Engineer: The site on this DUF5655 domain-containing protein from Micrococcaceae is mostly helical and mixes acidic side chains with small nonpolar ones. How does a nanobody cover the nonpolar patches while satisfying the charges beside them?

The target is: MVSVDAQQLFPGALMEIYDVLSARMSGLGSDIVEEFSRTQVSYGAARKFTWLTPISKSKALLTMDMWEEHHGSFVRDIIRFRHDKYTHQVEVRTAADIESVAALGWFEDSAAWGRKQR

The starting nanobody is: EVQLVESGGGVVQPGGSLRLSCAASGFTFSIYFMYWYRQAAGIERELIASISPTGSTFYVDSVKGRFTISRDNSENTMYLQMNSLRAEDTGLYYCTAIGVRRLGGGRTFELYWGQGTLVTVSS

Predicted starting complex, target first:
Amino acid sequence: MVSVDAQQLFPGALMEIYDVLSARMSGLGSDIVEEFSRTQVSYGAARKFTWLTPISKSKALLTMDMWEEHHGSFVRDIIRFRHDKYTHQVEVRTAADIESVAALGWFEDSAAWGRKQR
Amino acid sequence: EVQLVESGGGVVQPGGSLRLSCAASGFTFSIYFMYWYRQAAGIERELIASISPTGSTFYVDSVKGRFTISRDNSENTMYLQMNSLRAEDTGLYYCTAIGVRRLGGGRTFELYWGQGTLVTVSS
């Protein structure tokens, strides 16, 4: 089986986006598991809660499940699944876009959902 | 040995300008993410700006438009140009570096902090 690694999935300009996200995810705790698939990287605890998916040579889609709906002009979509899952999608083009999300505390909020902790 | 040494802090009047520097040694500066944090008395350190190895910058809303982060990889130095300073900008400013080291198929994040340089904005 050929394993996909970060270089294969996030080449060129996408590597910085991945690197900063992975550093932020690592900082959330030792229970956070990073997994690569053919199309994306995921982060999980009791369940997967945050993903990064390449969508072009220079853009990726950041997807975060959270307990609550959070709004910002940079949010592409929010998908509601009943009252206990709000999937937020943000297009990211730079490391700065990841840092903007981190500054809002949203990675912590997503991890709380992934840990099943309200 | 890794060192991050901040300089350029001082006392300045509201509306004034100051330029901070962070001189780095002991690691490959050009591949590290660099950050400025600040800490006001009695408050946790807060991120205020960052710059990636390739120059991608981020600013929190409270400093956006007033502060400019930059880096000079040939001098192993990061800068923070602070304009239109306000009393709320008073605090201890820290330089931070984060890098990724890959060993034997594993991944390790290296995090370094400077000692800080004091900025005081008062009339």
């Amino acid at each position: 089986m050929v394993s996909v690694d970060a270089q294969q999935l996030f080449p060129g300009a996408l590597m910085e986006i991945y690197d900063v996200l992975s550093a932020r995810m690592s900082g959330l705790g030792s229970d956070i598991v990073e997994e690569f698939s053919r199309t994306q990287v995921s982060y999980g605890a009791a369940r997967k809660f945050t993903w990064l998916t390449p969508i072009s040579k220079s853009k990726a889609l950041l997807t975060m499940d959270m307990w609550e709906e959070h709004h910002g002009s940079f949010v592409r979509d929010i998908i509601r699944f009943r009252h206990d899952k709000y999937t937020h999608q943000v297009e990211v083009r730079t490391a700065a876009d990841i840092e903007s999300v981190a500054a809002l505390g949203w990675f912590e909020d997503s991890a709380a959902w992934g840990r099943k902790q309200r | 040995e890794v060192q991050l040494v901040e300089s350029g802090g001082g006392v300045v009047q509201p509306g004034g300008s100051l330029r901070l520097s962070c001189a780095a040694s002991g690691f490959t500066f050009s591949i590290y993410f660099m950050y400025w944090y600040r800490q006001a008395a009695g408050i946790e350190r807060e991120l205020i700006a960052s710059i990636s190895p390739t120059g991608s910058t981020f600013y929190v809303d409270s400093v956006k438009g007033r502060f400019t982060i930059s880096r000079d990889n040939s001098e192993n130095t990061m800068y923070l140009q602070m304009n239109s300073l306000r009393a709320e900008d008073t605090g201890l400013y820290y330089c931070t570096a984060i890098g990724v080291r890959r060993l034997g198929g594993g991944r390790t994040f290296e995090l370094y902090w400077g000692q800080g340089t004091l900025v005081t904005v008062s009339s």

Analyst: The structures and binding outcomes here are computational estimates, and none is measured. Numbering runs sequentially along each chain, with no antibody scheme, and all mutations are in the binder.

Engineer: Take T54Y, R107K and F109T. T54 hydrogen-bonds to target E16, R107 engages target Y18 and E34, and F109 covers target S22, A23 and S26.

Analyst: That design scores below the start, with no reliable pose. Crowding at 54 or losing the ring at 109 could be responsible, but the effects are entangled.

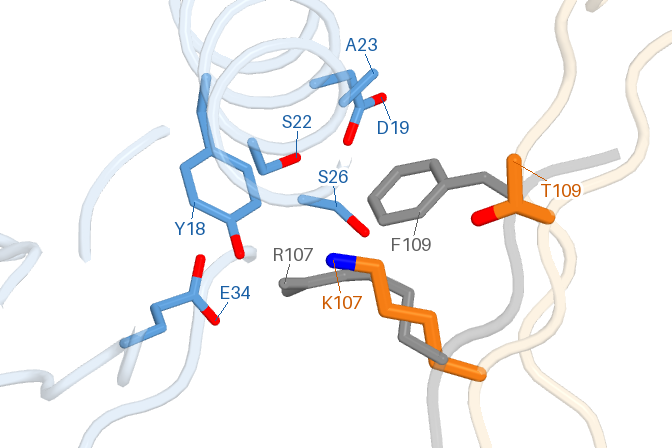
R107K and F109T are overlaid on the earlier pose near target Y18, A23 and E34, with old side chains gray, new ones orange and target residues blue. Each close-up shows one of several predicted models, with close polar atoms joined by dashes; the description keeps to bonds found in a majority of the models.

Engineer: What about S52L in CDR2? The serine hydrogen-bonds to target E16.

Analyst: It scores below the start, and its placement is uncertain. Leucine has no hydroxyl, so it probably deprives the carboxylate of a partner.

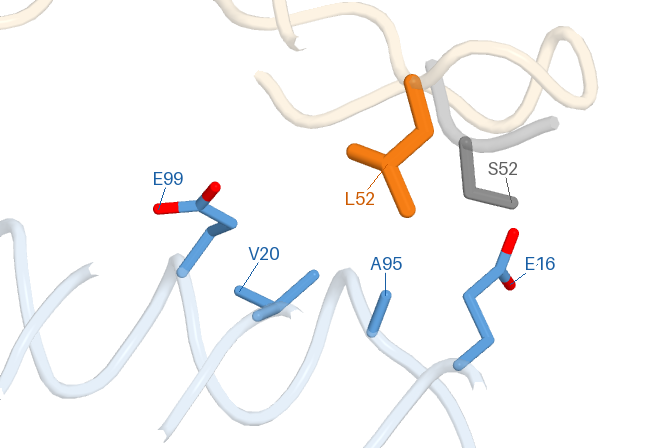
S52L is shown with target E16, V20, A95 and E99.

Engineer: In CDR1, F33 lies against target E16, D19 and V20. How does F33M fare?

Analyst: Far below the start, without a dependable pose. Flexible methionine likely cannot replace a broad, rigid ring against the helix.

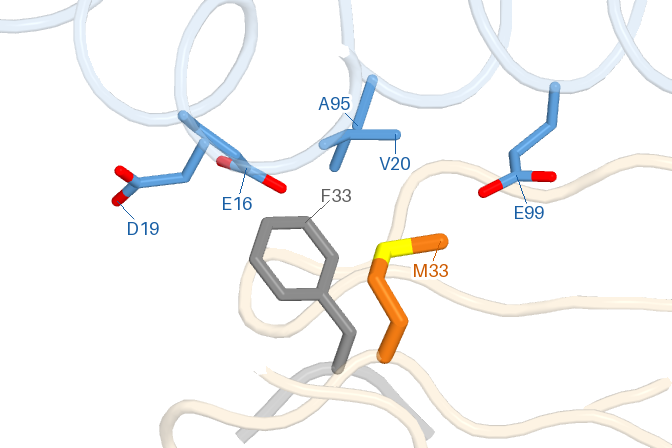
F33M is shown with target E16, D19 and V20.

Engineer: And F58W? That CDR2 phenylalanine rests on target A96, E99, S100 and A103.

Analyst: The design scores far below the start, and no clear binding mode emerges. The larger indole may not fit this patch.

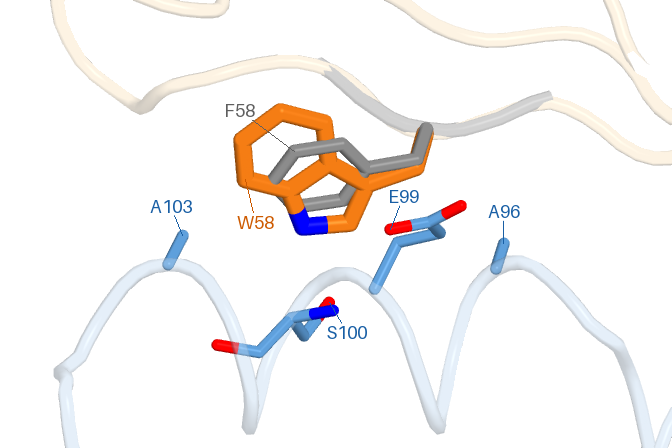
F58W is overlaid on the earlier pose beside target A96, E99, S100 and A103.

Engineer: Consider R107K alone, in CDR3. The arginine hydrogen-bonds to target Y18 and forms a salt bridge with target E34.

Analyst: This scores above the start and becomes the current lead. Lysine keeps both interactions, so the contacts don't explain the gain. The earlier triple's decline now points toward T54Y, F109T or both.

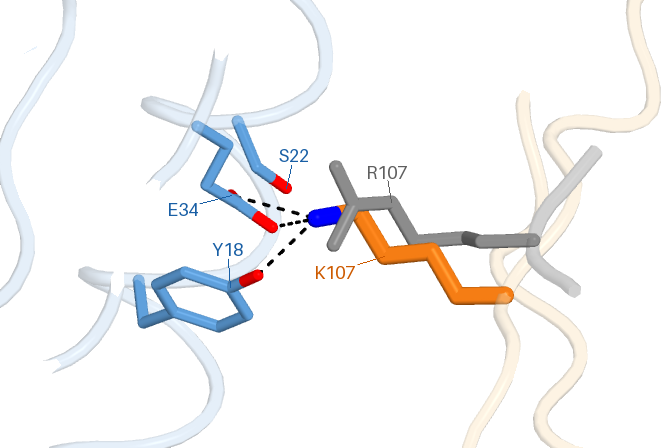
R107K is shown with target Y18, S22 and E34.

Engineer: Suppose S56D accompanies F58W. S56 hydrogen-bonds to the backbone of target A96, which F58 also touches.

Analyst: The pair falls far below the current lead, with no trustworthy pose. F58W is already costly alone, and aspartate might add repulsion near the target's acids.

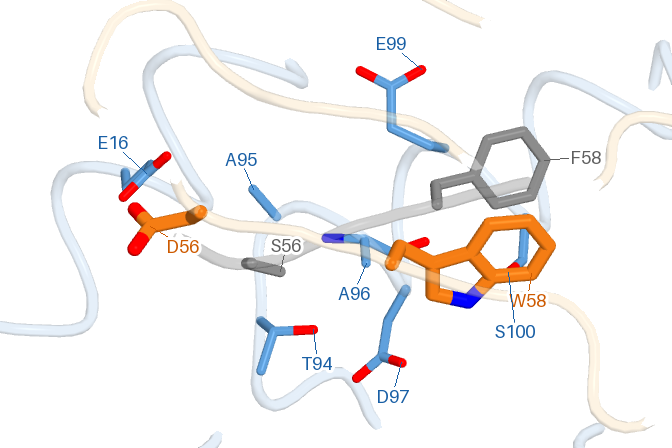
F58W and S56D are shown with target A96, D97 and E99.

Engineer: How about Y35F with F109E? Y35 hydrogen-bonds to target E99, and F109 covers the patch around target A23.

Analyst: Together they score far below the lead, leaving the pose unresolved. One removes a bonding hydroxyl and the other replaces a packing ring with a charge; either could matter.

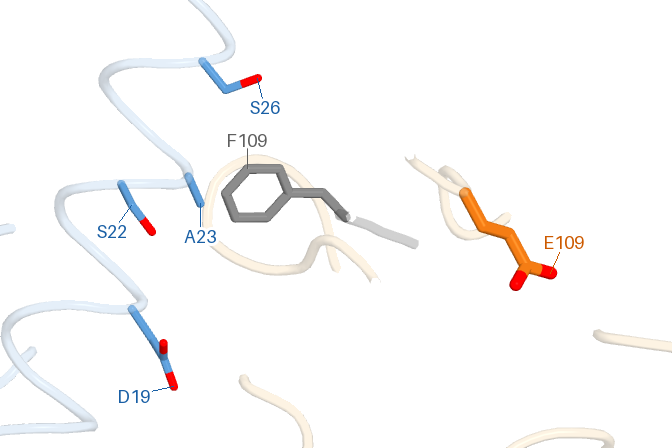
F109E is overlaid on the earlier pose near target S22, A23 and S26.

Engineer: T57 in CDR2 only grazes target A96. What does T57I do?

Analyst: It scores above the lead and is carried forward. Isoleucine also just grazes A96, so the contacts offer no explanation. An effect on local conformation is possible.

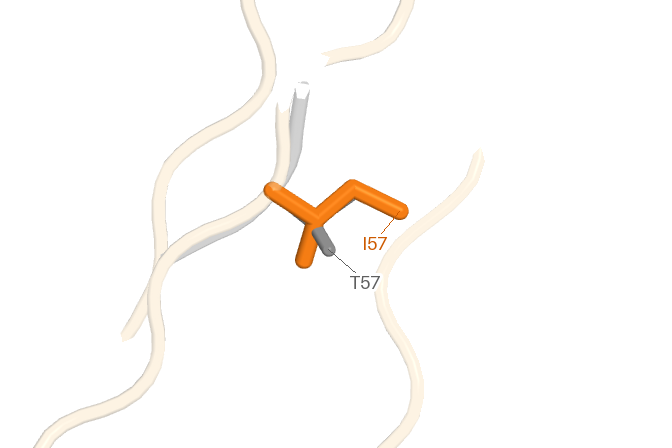
T57I is shown with no target residue close enough to draw.

Engineer: Now T54S with I98L. T54 packs against target E16 and hydrogen-bonds to it through backbone and side chain, while I98 in CDR3 hardly reaches target A23.

Analyst: Scoring above the current lead, this design replaces it. S54 keeps both hydrogen bonds but loses the packing, and L98 settles against A23. Leucine's shape may suit that small nonpolar surface, though neither mutation is isolated.

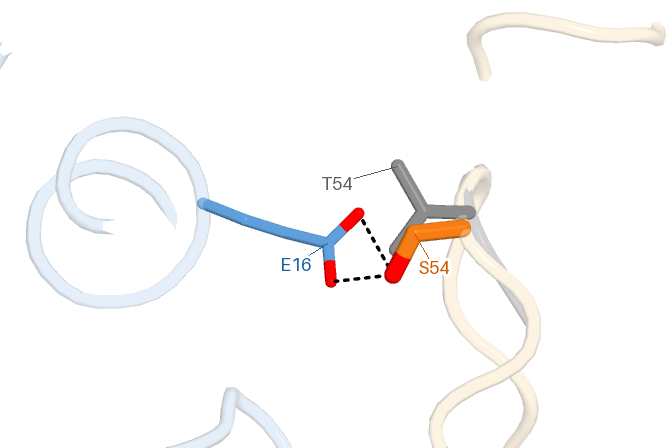
T54S is shown with target E16.

Engineer: What happens with F33T, at the ring covering target E16, D19 and V20?

Analyst: It lands far below the lead and cannot be placed reliably. As with methionine, the likely cause is losing the broad aromatic face.

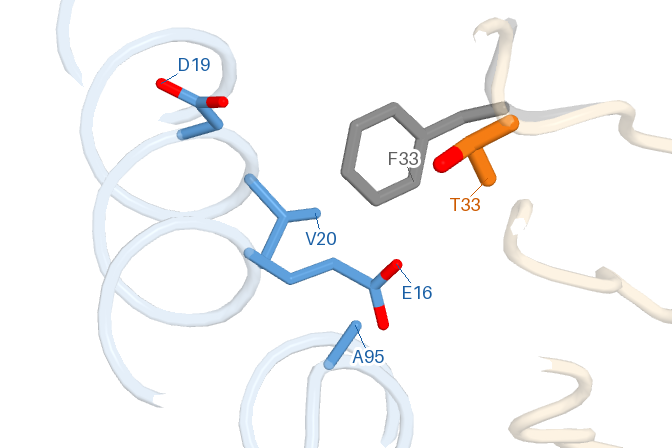
F33T is overlaid on the earlier pose beside target E16, D19 and V20.

Engineer: And S54N, where serine hydrogen-bonds to target E16?

Analyst: It scores about level with the lead, so serine stays. Asparagine keeps the bonds and packs against E16, but binder S52 and P53 lose their packing there. The changes may cancel out.

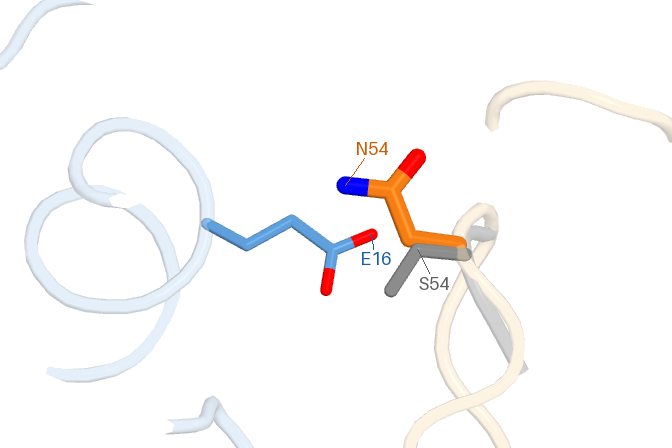
S54N is shown with target E16.

Engineer: Take P53Y, F58Y and R102F. P53 touches target E16, F58 covers the patch from target A96 to A103, and R102 touches target M15 while pairing with target D19.

Analyst: The design scores far below the lead. Y53 packs against E16 and D19 and hydrogen-bonds to D19, but Y58 loses A103 and F102 makes no lasting contact. Binder F109 also loses target S22. The missing salt bridge and packing plausibly outweigh the new bond.

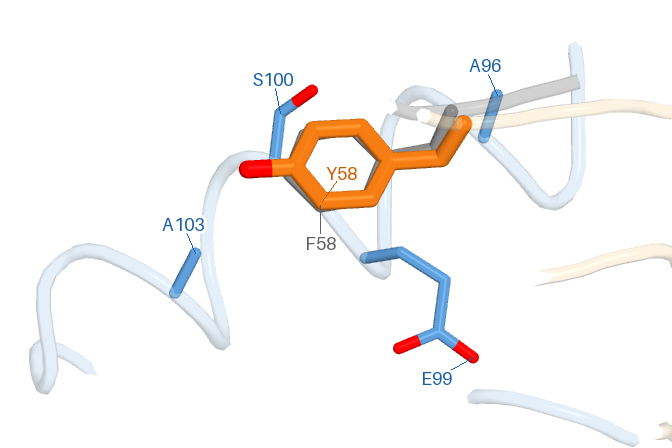
F58Y is shown with target A96, E99, S100 and A103.

Engineer: What of I31K, F33I and K107R? I31 has no steady contact, F33 covers target E16, D19 and V20, and K107 engages target Y18 and E34.

Analyst: They come out far below the lead. K31 remains unengaged, I33 merely brushes V20, and binder P53 loses E16. R107 packs against Y18 and pairs with D19 instead of E34. Losing F33 is the likeliest cause, given its other replacements.

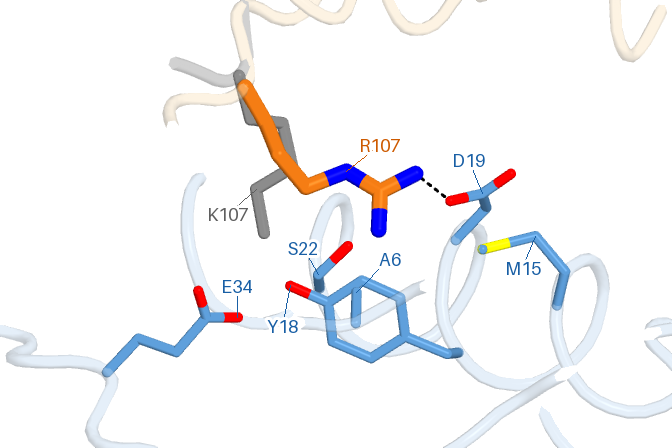
K107R is shown with target Y18, D19 and E34.

Engineer: Consider S50T, S56H and L111Y. S50 skims target E99, S56 bonds to the backbone of target A96, and L111 has no stable contact.

Analyst: This combination scores above the lead, and all three mutations are kept. T50 packs against E99, H56 trades the A96 bond for packing against target T94, and Y111 hydrogen-bonds to the backbone of target A23. The larger side chains may bridge small gaps, but their contributions can't be separated.

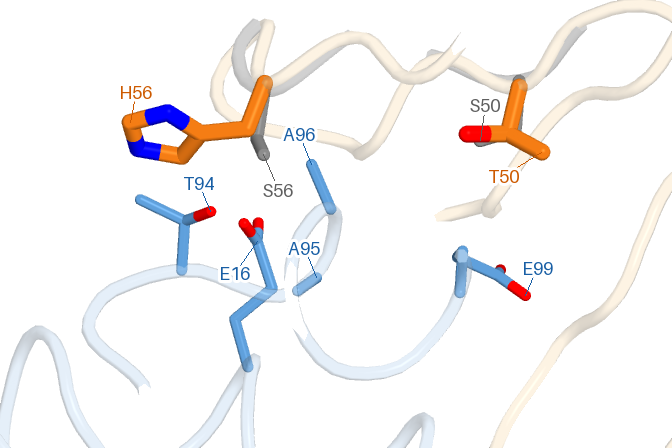
S56H and S50T are shown with target T94, A96 and E99.

Engineer: How do T50K, I57V and L98W fare? T50 meets target E99, I57 grazes target A96, and L98 rests on target A23.

Analyst: Far below the current lead, with no convincing pose. Lysine or tryptophan may overfill the available space, even though lysine's charge complements E99.

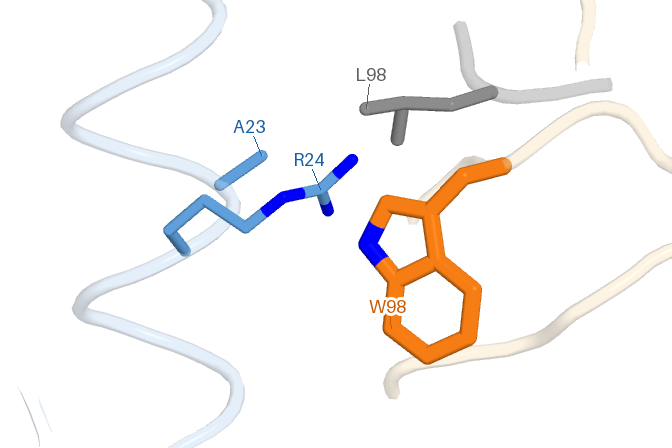
L98W is overlaid on the earlier pose near target A23 and R24.

Engineer: And R102K with K107L? R102 forms a salt bridge with target D19, and K107 with target E34.

Analyst: That pair scores far below the lead, and its geometry is uncertain. Leucine cannot pair with E34, while lysine at 102 may lack arginine's reach.

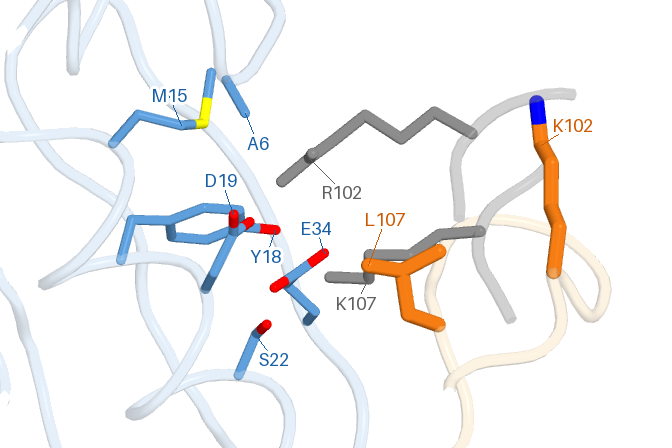
K107L and R102K are overlaid on the earlier pose near target M15, Y18, D19 and E34.

Engineer: In CDR3, V100 touches target D19 and F109 covers target S22, A23 and S26. What about V100G with F109P?

Analyst: The result is far below the lead, without a credible pose. Both remove packing surface, and glycine and proline could also reshape the loop.

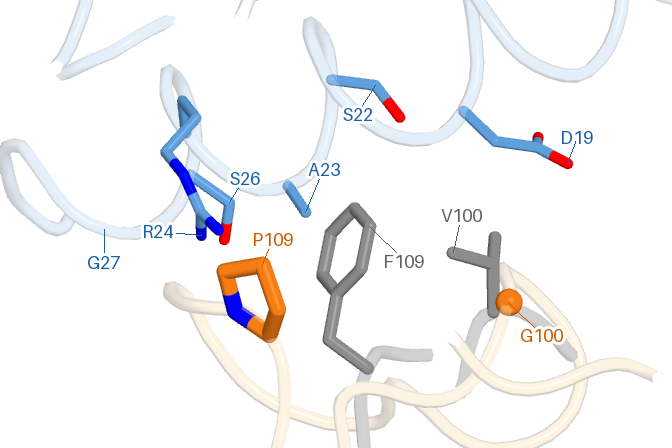
F109P and V100G are overlaid on the earlier pose near target D19, S22, A23 and S26.

Engineer: Take S52Y, F58W and R102L. S52 bonds to target E16, F58 lies along the helix carrying target E99, and R102 pairs with target D19.

Analyst: This scores far below the lead and has no reliable placement. F58W could suffice, while crowding E16 and removing the salt bridge probably add to the cost.

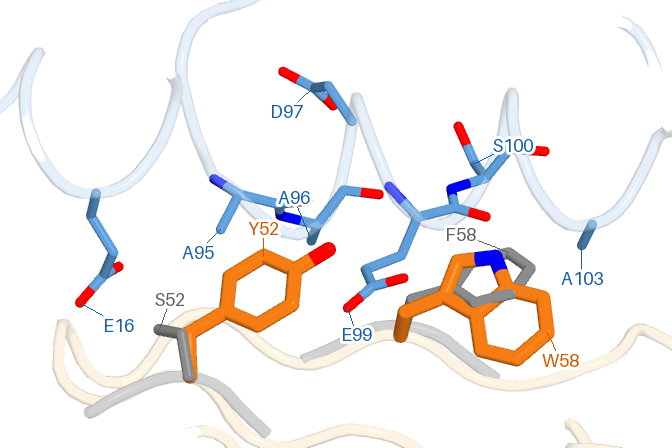
F58W and S52Y are overlaid on the earlier pose near target E16, A96 and E99.

Engineer: Which design is best overall?

Analyst: The one carrying S50T, T54S, S56H, T57I, I98L, R107K and L111Y. It scores far above the start, with a confidently predicted interface.

Its sequence is: EVQLVESGGGVVQPGGSLRLSCAASGFTFSIYFMYWYRQAAGIERELIATISPSGHIFYVDSVKGRFTISRDNSENTMYLQMNSLRAEDTGLYYCTALGVRRLGGGKTFEYYWGQGTLVTVSS

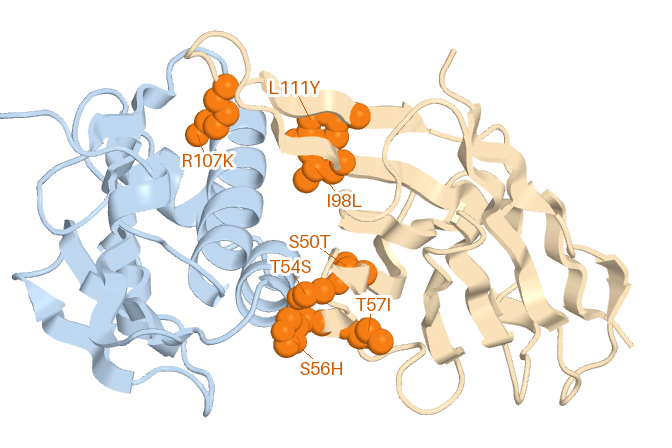
The whole final complex has the target in pale blue and the binder in pale orange, with side chains that differ from the start as orange spheres.

Engineer: What does this target want from a binder?

Analyst: The predictions favor polar partners for its acids: binder S52 and a small hydrogen-bonding residue at 54 for target E16, R102 for target D19, K107 for target E34, and Y35 for target E99 and nearby R24. They favor phenylalanine against the helices at binder positions 33, 58 and 109, with compact packing from T50, P53, L98 and V100. Binder H56 and Y111 extend the interface, while I57 helps for unclear reasons.

The evidence is most direct at binder positions 33, 52, 57, 58 and 107, where single mutations change the outcome; the rest leans on combinations and modelled contacts. For predicted binding, avoid removing the ring at 33 or 109, putting tryptophan at 58, placing bulk at 52, or giving up either salt bridge.